# Designing a nanobody against a bacterial glutaredoxin

Target, a glutaredoxin from the Terrabacteria group: MKLELFYKESCPYCQKVLRFMEMNKIDDVELKDIVANPEFRDTLVEVGGKGQVPCLFIDSKPMYESMDIIKFLKERLN

Starting nanobody (VHH): QVQLQESGGGLVQAGGSLRLSCAASGNLFSFLRVGWYRQAPGKEREFVAAIQRNGNTDYADSVKGRFTISRDNAKNTVYLQMNSLKPEDTAVYYCASGFRLYWGQGTQVTVSS

The site spanned a target helix carrying L18, R19, M21 and E22, the strand residues Y7 and L31, and loops containing E9, D27, A36 and N37. In the starting model, the binder's CDR1 lay against the helix, CDR2 reached target D27, L31 and N37, and CDR3 met target Y7, E9, L18, R19 and L31. The binder's framework also took part, with Y37 hydrogen bonded to target E9 and F47 resting on target A36.

Residues are numbered sequentially along each chain, without an antibody numbering scheme. All structures and binding effects described here were computed, and only experiments could confirm them.

## 1. F31I/F99I/L101I

With F31I/F99I/L101I, the modelled interaction became much weaker than in the starting design. Binder F31 had rested against target E22, while in CDR3, F99 had covered target Y7, L18 and L31, and L101 had grazed target R19. The variant could not be placed reliably on the target, and the loss could not be assigned to any one change.

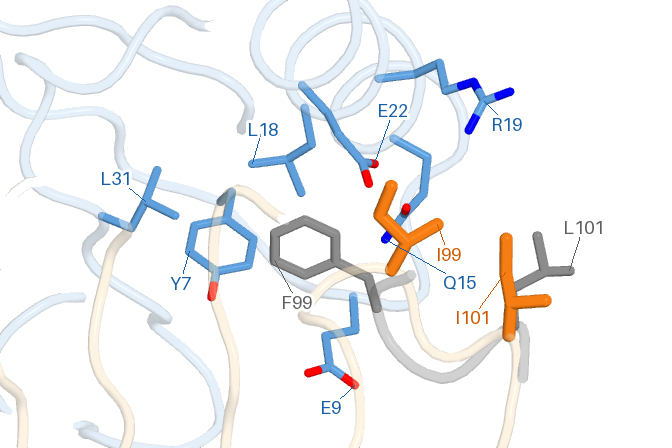
F99I and L101I near target Y7, L18, R19 and L31, with old side chains in gray, new ones in orange and target residues in blue. The close-ups each come from a single predicted structure, whose polar contacts are dashed; the text goes by what most predictions agree on, which may be fewer bonds.

## 2. R100H

The CDR3 change R100H left predicted affinity about the same and was not kept. The arginine had formed a salt bridge with target E9, and histidine stayed against that residue with a hydrogen bond. Binder G98 lost its backbone hydrogen bond to target R19, and F99 lost contact with target Y7 and L31. The even result suggested that this salt bridge was dispensable.

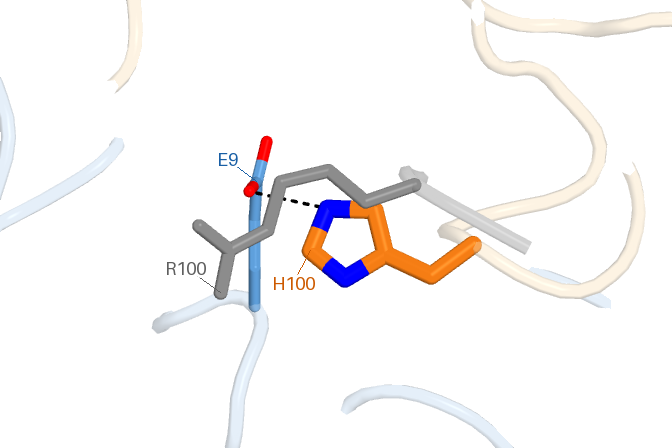
R100H beside target E9.

## 3. F31I

F31I alone sent computed binding sharply down. The CDR1 phenylalanine had lain against target E22, and with isoleucine no dependable binding arrangement emerged. A flat ring may cover the glutamate's carbon chain better than a short, branched side chain does. This change could have been enough to account for design 1.

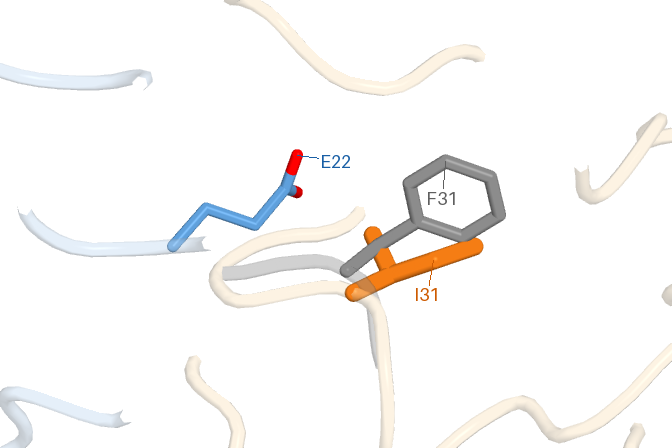
F31I beside target E22.

## 4. S30P/R33L

The CDR1 pair S30P/R33L was far inferior by the score. Binder S30 had only brushed target E22, whereas R33 had made a salt bridge with target E9. Leucine cannot pair with that charge, and proline restricts the backbone, so either might have contributed. The variant's placement was too uncertain to show new contacts.

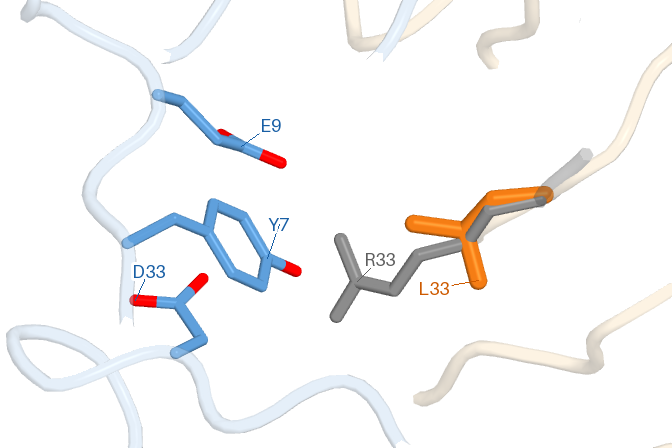
R33L near target Y7, E9 and D33, with the variant laid onto the earlier design's pose.

## 5. L32Y

On changing CDR1 by L32Y, the modelled interface deteriorated severely. The leucine had nestled among target M21, E22 and L31, with its backbone hydrogen bonded to E22. No reliable complex was predicted with tyrosine, whose larger, polar-tipped ring may not have fitted that space.

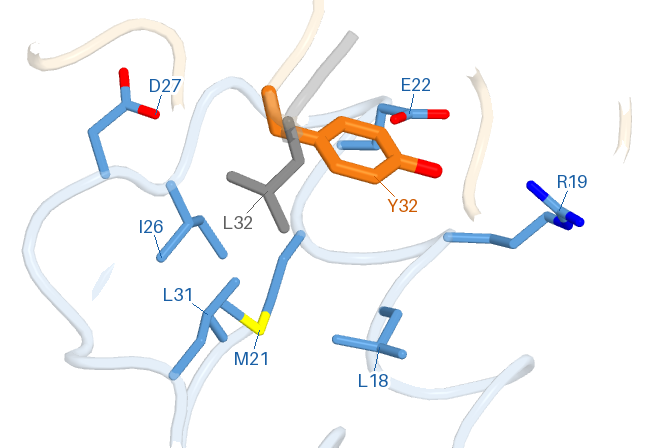
L32Y among target L18, M21, E22 and L31, with the variant superimposed on the earlier pose.

## 6. Y59I/L101D

Predicted affinity was much lower for Y59I/L101D, so the starting sequence remained the working design. Binder Y59 in CDR2 had made no persistent target contact, and L101 had only skimmed target R19. Those sparse contacts did not explain the loss, and the variant had no trustworthy pose to inspect.

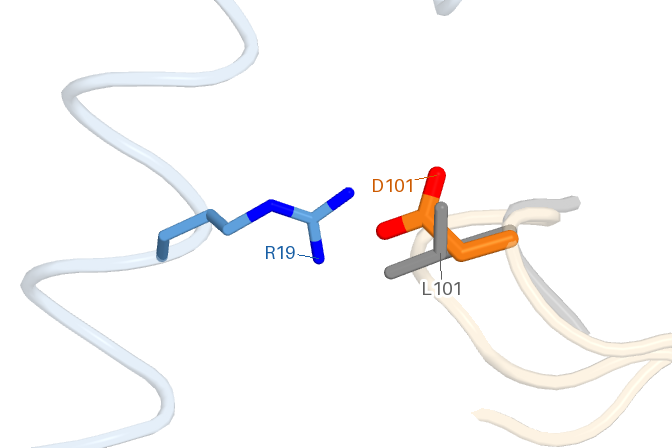
L101D near target R19, with the variant placed on the earlier pose.

## 7. F29S/F99L/L101D

F29S/F99L/L101D made the modelled interaction much stronger and became the working design. Binder F99 had contacted target Y7, L18 and L31, while L99 settled on the helix at L18 and R19. Binder D101 turned a marginal contact with target R19 into a salt bridge. Position 29 in CDR1 had no lasting target contact before or after.

Elsewhere, binder L32 gained contact with target L18, Q52 gained a hydrogen bond to the backbone of target L31, and R53 reached target K25. A compact hydrophobic residue and a nearby negative charge plausibly suited the helix's adjacent leucine and arginine, although the changes were not separated here. L101D had also appeared in design 6, so it did not guarantee a gain.

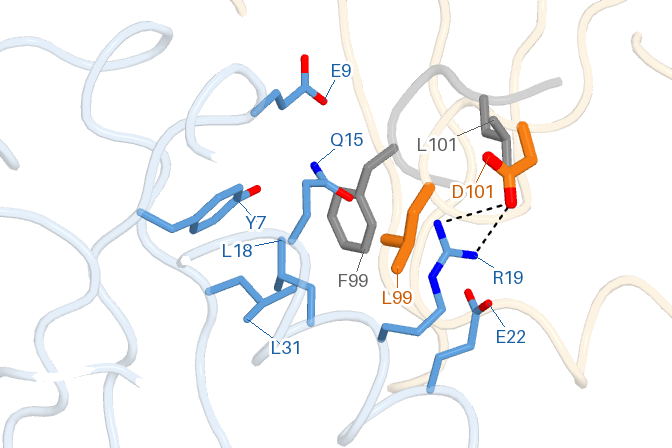
F99L and L101D with target Y7, L18, R19, E22 and L31.

## 8. S30H/L99N

Computed binding fell steeply with S30H/L99N. Binder S30 had made only glancing contact with target E22, but L99 had sat against target L18 and R19. The variant found no convincing pose. A polar amide probably suited that patch poorly, though the histidine in CDR1 could also have been responsible.

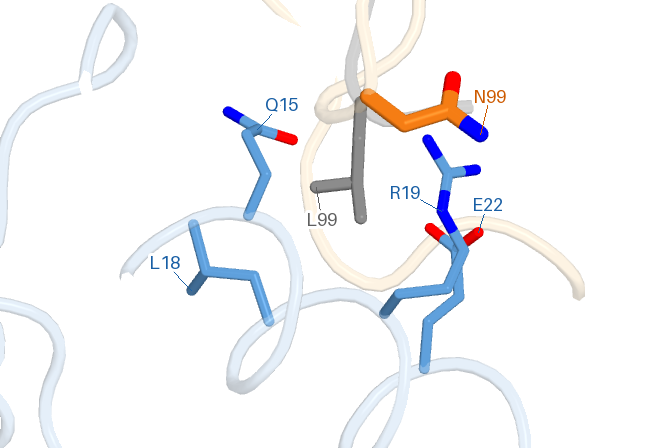
L99N near target Q15, L18, R19 and E22, with the variant overlaid on the earlier pose.

## 9. R100G

R100G gave higher predicted affinity and was carried forward. The arginine had lain against target E9 and formed a salt bridge with it, whereas glycine made no consistent target contact. The contacts alone did not explain the gain, though glycine may have let CDR3 adopt a more comfortable shape. As with R100H, the salt bridge appeared unnecessary.

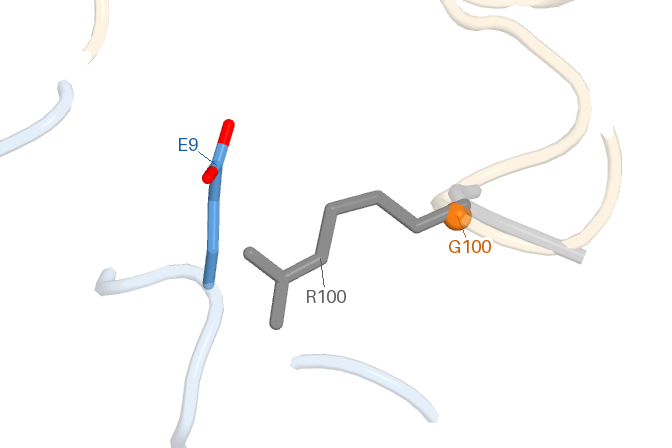
R100G beside target E9.

## 10. D58Y/L99F

The design carrying D58Y/L99F was far inferior to the working design by the score. In CDR2, Y58 traded the aspartate's hydrogen bond to target N37 for contact with target L31. Binder L99 had by now spanned target L18, R19 and E22, and phenylalanine retained only L18.

Binder F31 gained contact with target E22, but L32 left target L18, R33 lost a salt bridge to target D33, and Q52 lost its hydrogen bond to target L31. Either larger ring could have unsettled the fit.

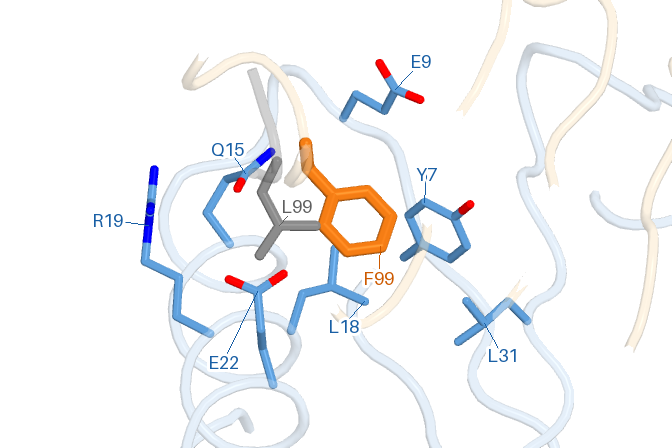
L99F among target Y7, L18, R19, E22 and L31.

## 11. R53H

R53H in CDR2 greatly weakened the modelled interaction. The arginine had hydrogen bonded to the backbone of target M21 and E22, lain along K25 and D27, and formed a salt bridge with D27. Histidine engaged only D27, through side-chain contact and a hydrogen bond to its backbone. It apparently lacked the reach and charge to link the helix to the following loop.

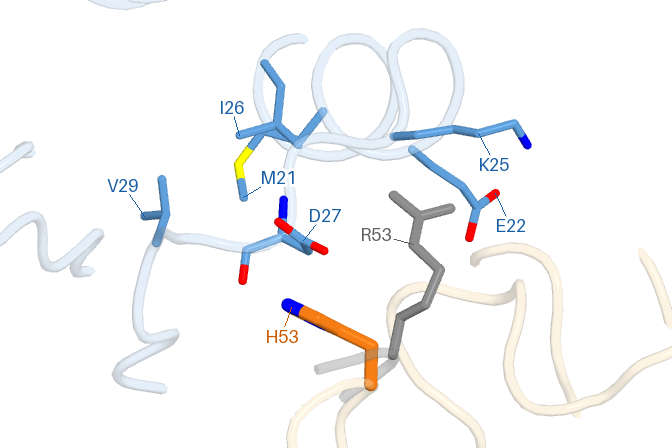
R53H with target M21, E22, K25 and D27.

## 12. L32T

After L32T, predicted affinity was far lower. Binder L32 had contacted target L18, M21, E22 and L31, and the threonine variant could not be positioned with confidence. Taken with L32Y, this suggested a hydrophobic space suited to leucine, since both a larger and a smaller residue bearing a hydroxyl fared badly.

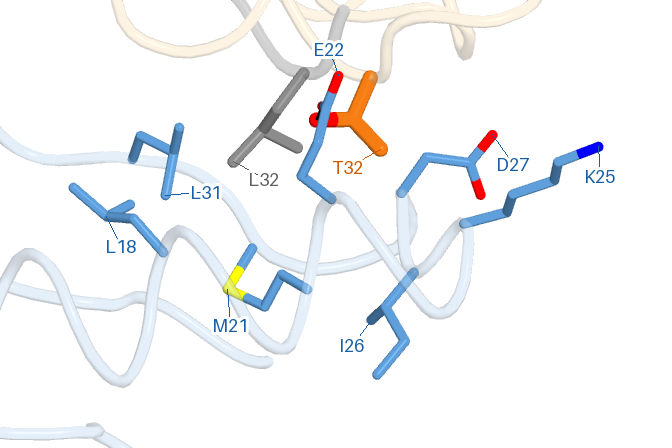
L32T among target L18, M21, E22 and L31.

## 13. N54D

The modelled interface deteriorated greatly with N54D in CDR2. The asparagine had rested against target D27 and hydrogen bonded to its backbone, while aspartate kept only a faint contact. Although similar in shape, aspartate lacks the amide's hydrogen bond donor, and its negative charge was probably unwelcome beside D27.

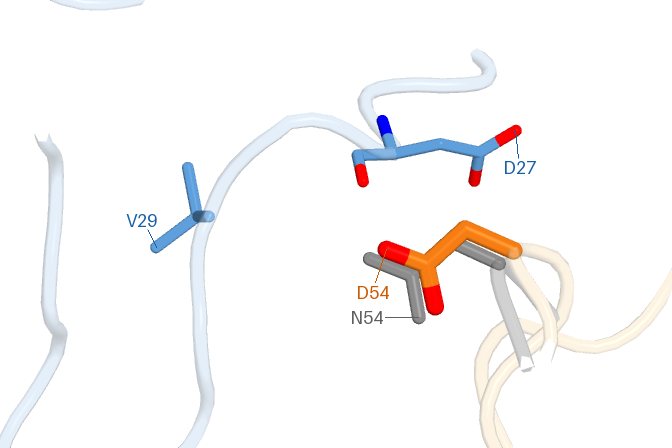
N54D near target D27 and V29.

## 14. L99S

L99S brought computed binding down by a large margin. Where leucine had pressed against target L18, R19 and E22, serine merely grazed Q15, R19 and E22. Binder Y37 also stopped resting against target E9. Serine was probably too small and polar to cover this face of the helix.

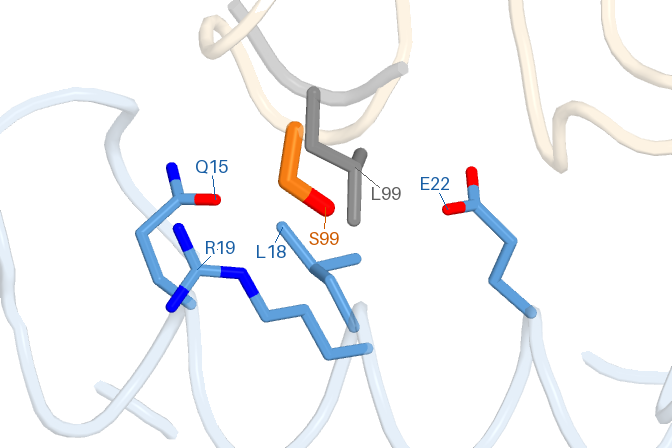
L99S with target Q15, L18, R19 and E22.

## 15. G98D

With G98D in CDR3, the modelled interaction was much weaker. Glycine had lightly touched target R19 and E22. Aspartate gained a hydrogen bond to target Y7 but sat close to the negative charge of target E9.

Binder R33 gained contact with target L31 while losing its salt bridge to target D33, Y37 no longer lay against target E9, and R53 came near the like charge of target K25. Repulsion and rearrangement seemed to outweigh the new hydrogen bond.

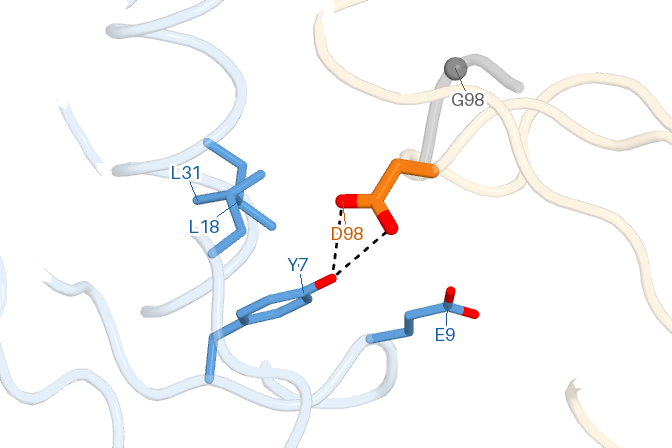
G98D near target Y7, E9, L18 and L31, with the old binder laid onto the new pose.

## 16. R53S

R53S was much inferior by the score. Serine scarcely reached target D27, giving up the arginine's salt bridge there, its contact with K25 and its hydrogen bonds to the backbone of M21 and E22. Like R53H, this pointed to a need for a long, positively charged side chain.

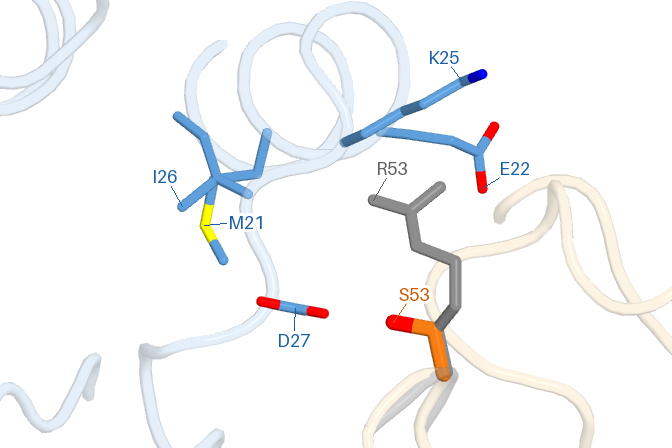
R53S with target M21, E22, K25 and D27.

## 17. Q52L/D58T

The modelled interface improved with Q52L/D58T, and both CDR2 changes entered the working design. Binder L52 kept the glutamine's contact with target L31 but lost its hydrogen bonds to the backbone of V29 and L31. Binder T58 gave up the hydrogen bond to target N37 and only brushed L31.

In the binder's framework, D61 gained a backbone-to-backbone hydrogen bond with target A36 and a hydrogen bond to N37. Binder F31 gained contact with target E22, while L32 left target L31 and R33 lost its salt bridge to target D33. The binder may have settled more favorably against the A36 loop, but neither change could be credited alone.

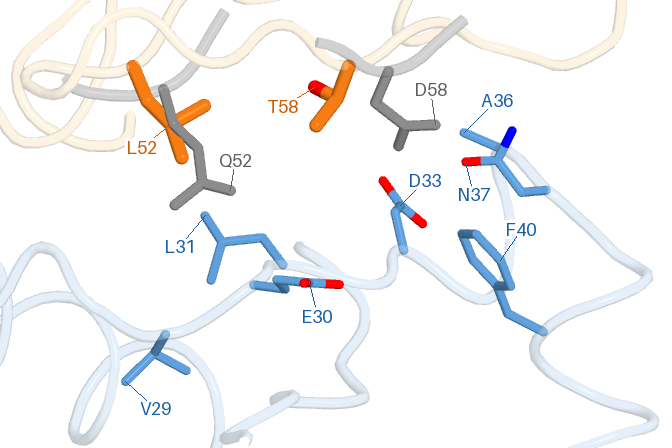
Q52L and D58T near target V29, L31, D33, A36 and N37.

## 18. R53M/N54P

Predicted affinity dropped far below that of the working design with R53M/N54P. Binder R53 had linked target M21, E22, K25 and D27, and N54 had hydrogen bonded to the D27 backbone. No credible pose was obtained for the variant. Neither new side chain can donate those hydrogen bonds, and proline may also have distorted CDR2.

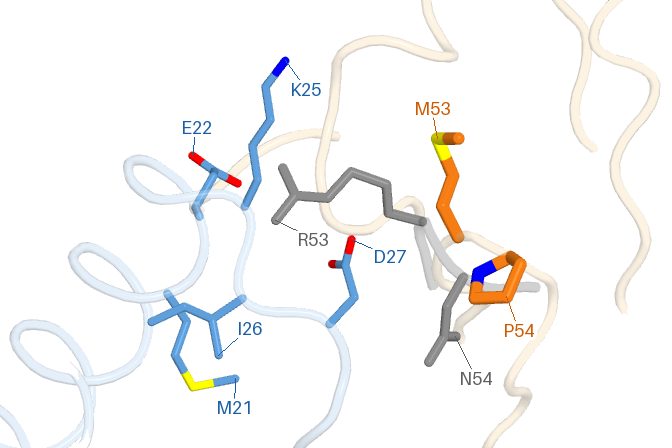
R53M and N54P near target M21, E22, K25 and D27, with the variant laid onto the earlier pose.

## 19. L99F

L99F by itself sent computed binding far down. Phenylalanine kept the leucine's contact with target L18 but lost R19 and E22. Binder R33 also lost a hydrogen bond to target Y7, and D61 lost its backbone bond with target A36 and its close fit against N37. This isolated a change from design 10 and suggested that shape mattered at position 99 as well as hydrophobicity.

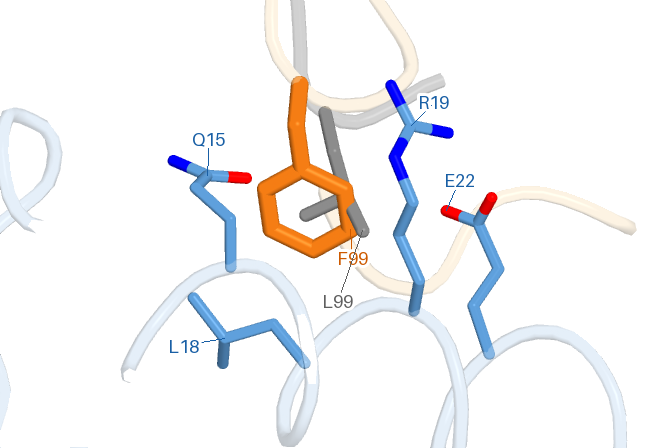
L99F with target Q15, L18, R19 and E22.

## The resulting design and what the target favors

Design 17 was the best overall, with much higher predicted affinity than the start and a confidently modelled interface. It carried F29S/Q52L/D58T/F99L/R100G/L101D.

Final sequence: QVQLQESGGGLVQAGGSLRLSCAASGNLSSFLRVGWYRQAPGKEREFVAAILRNGNTTYADSVKGRFTISRDNAKNTVYLQMNSLKPEDTAVYYCASGLGDYWGQGTQVTVSS

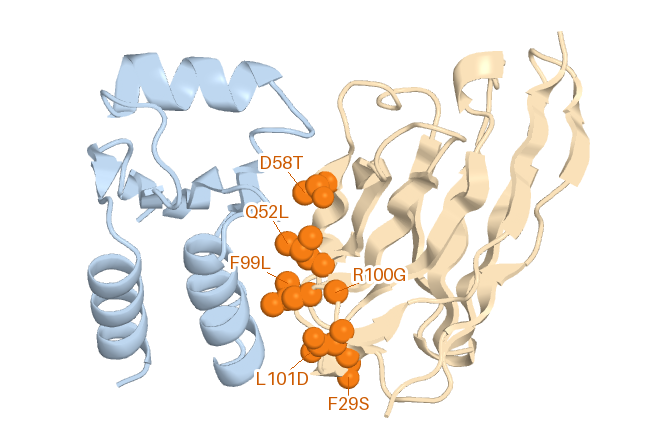
The whole final complex, with the target in pale blue, the binder in pale orange and side chains that differ from the start as orange spheres.

The predictions favored a binder that covered the target helix with well-fitted hydrophobic side chains: phenylalanine at 31 against E22, leucine at 32 against L18, M21 and E22, and leucine at 99 against L18, R19 and E22. Where the helix gave way to the D27 loop, they favored the long, positive arginine at binder position 53 and the neutral hydrogen bond donor asparagine at 54. Glycine was preferred to aspartate at 98 and to arginine at 100.

Around this core, binder R33 paired with target E9, D101 with target R19, and K64 with target E39, while binder F47, Y59 and D61 held the target's A36 and N37 loop. The separate worth of these contacts was not established, and S29, L52, T58 and D101 were supported only in combination with other changes.

The predictions argued against replacing the ring at binder position 31 with isoleucine, putting aromatic or small polar residues at 32 or 99, shortening R53, and placing a negative charge at 54 or 98, close to target D27 or E9.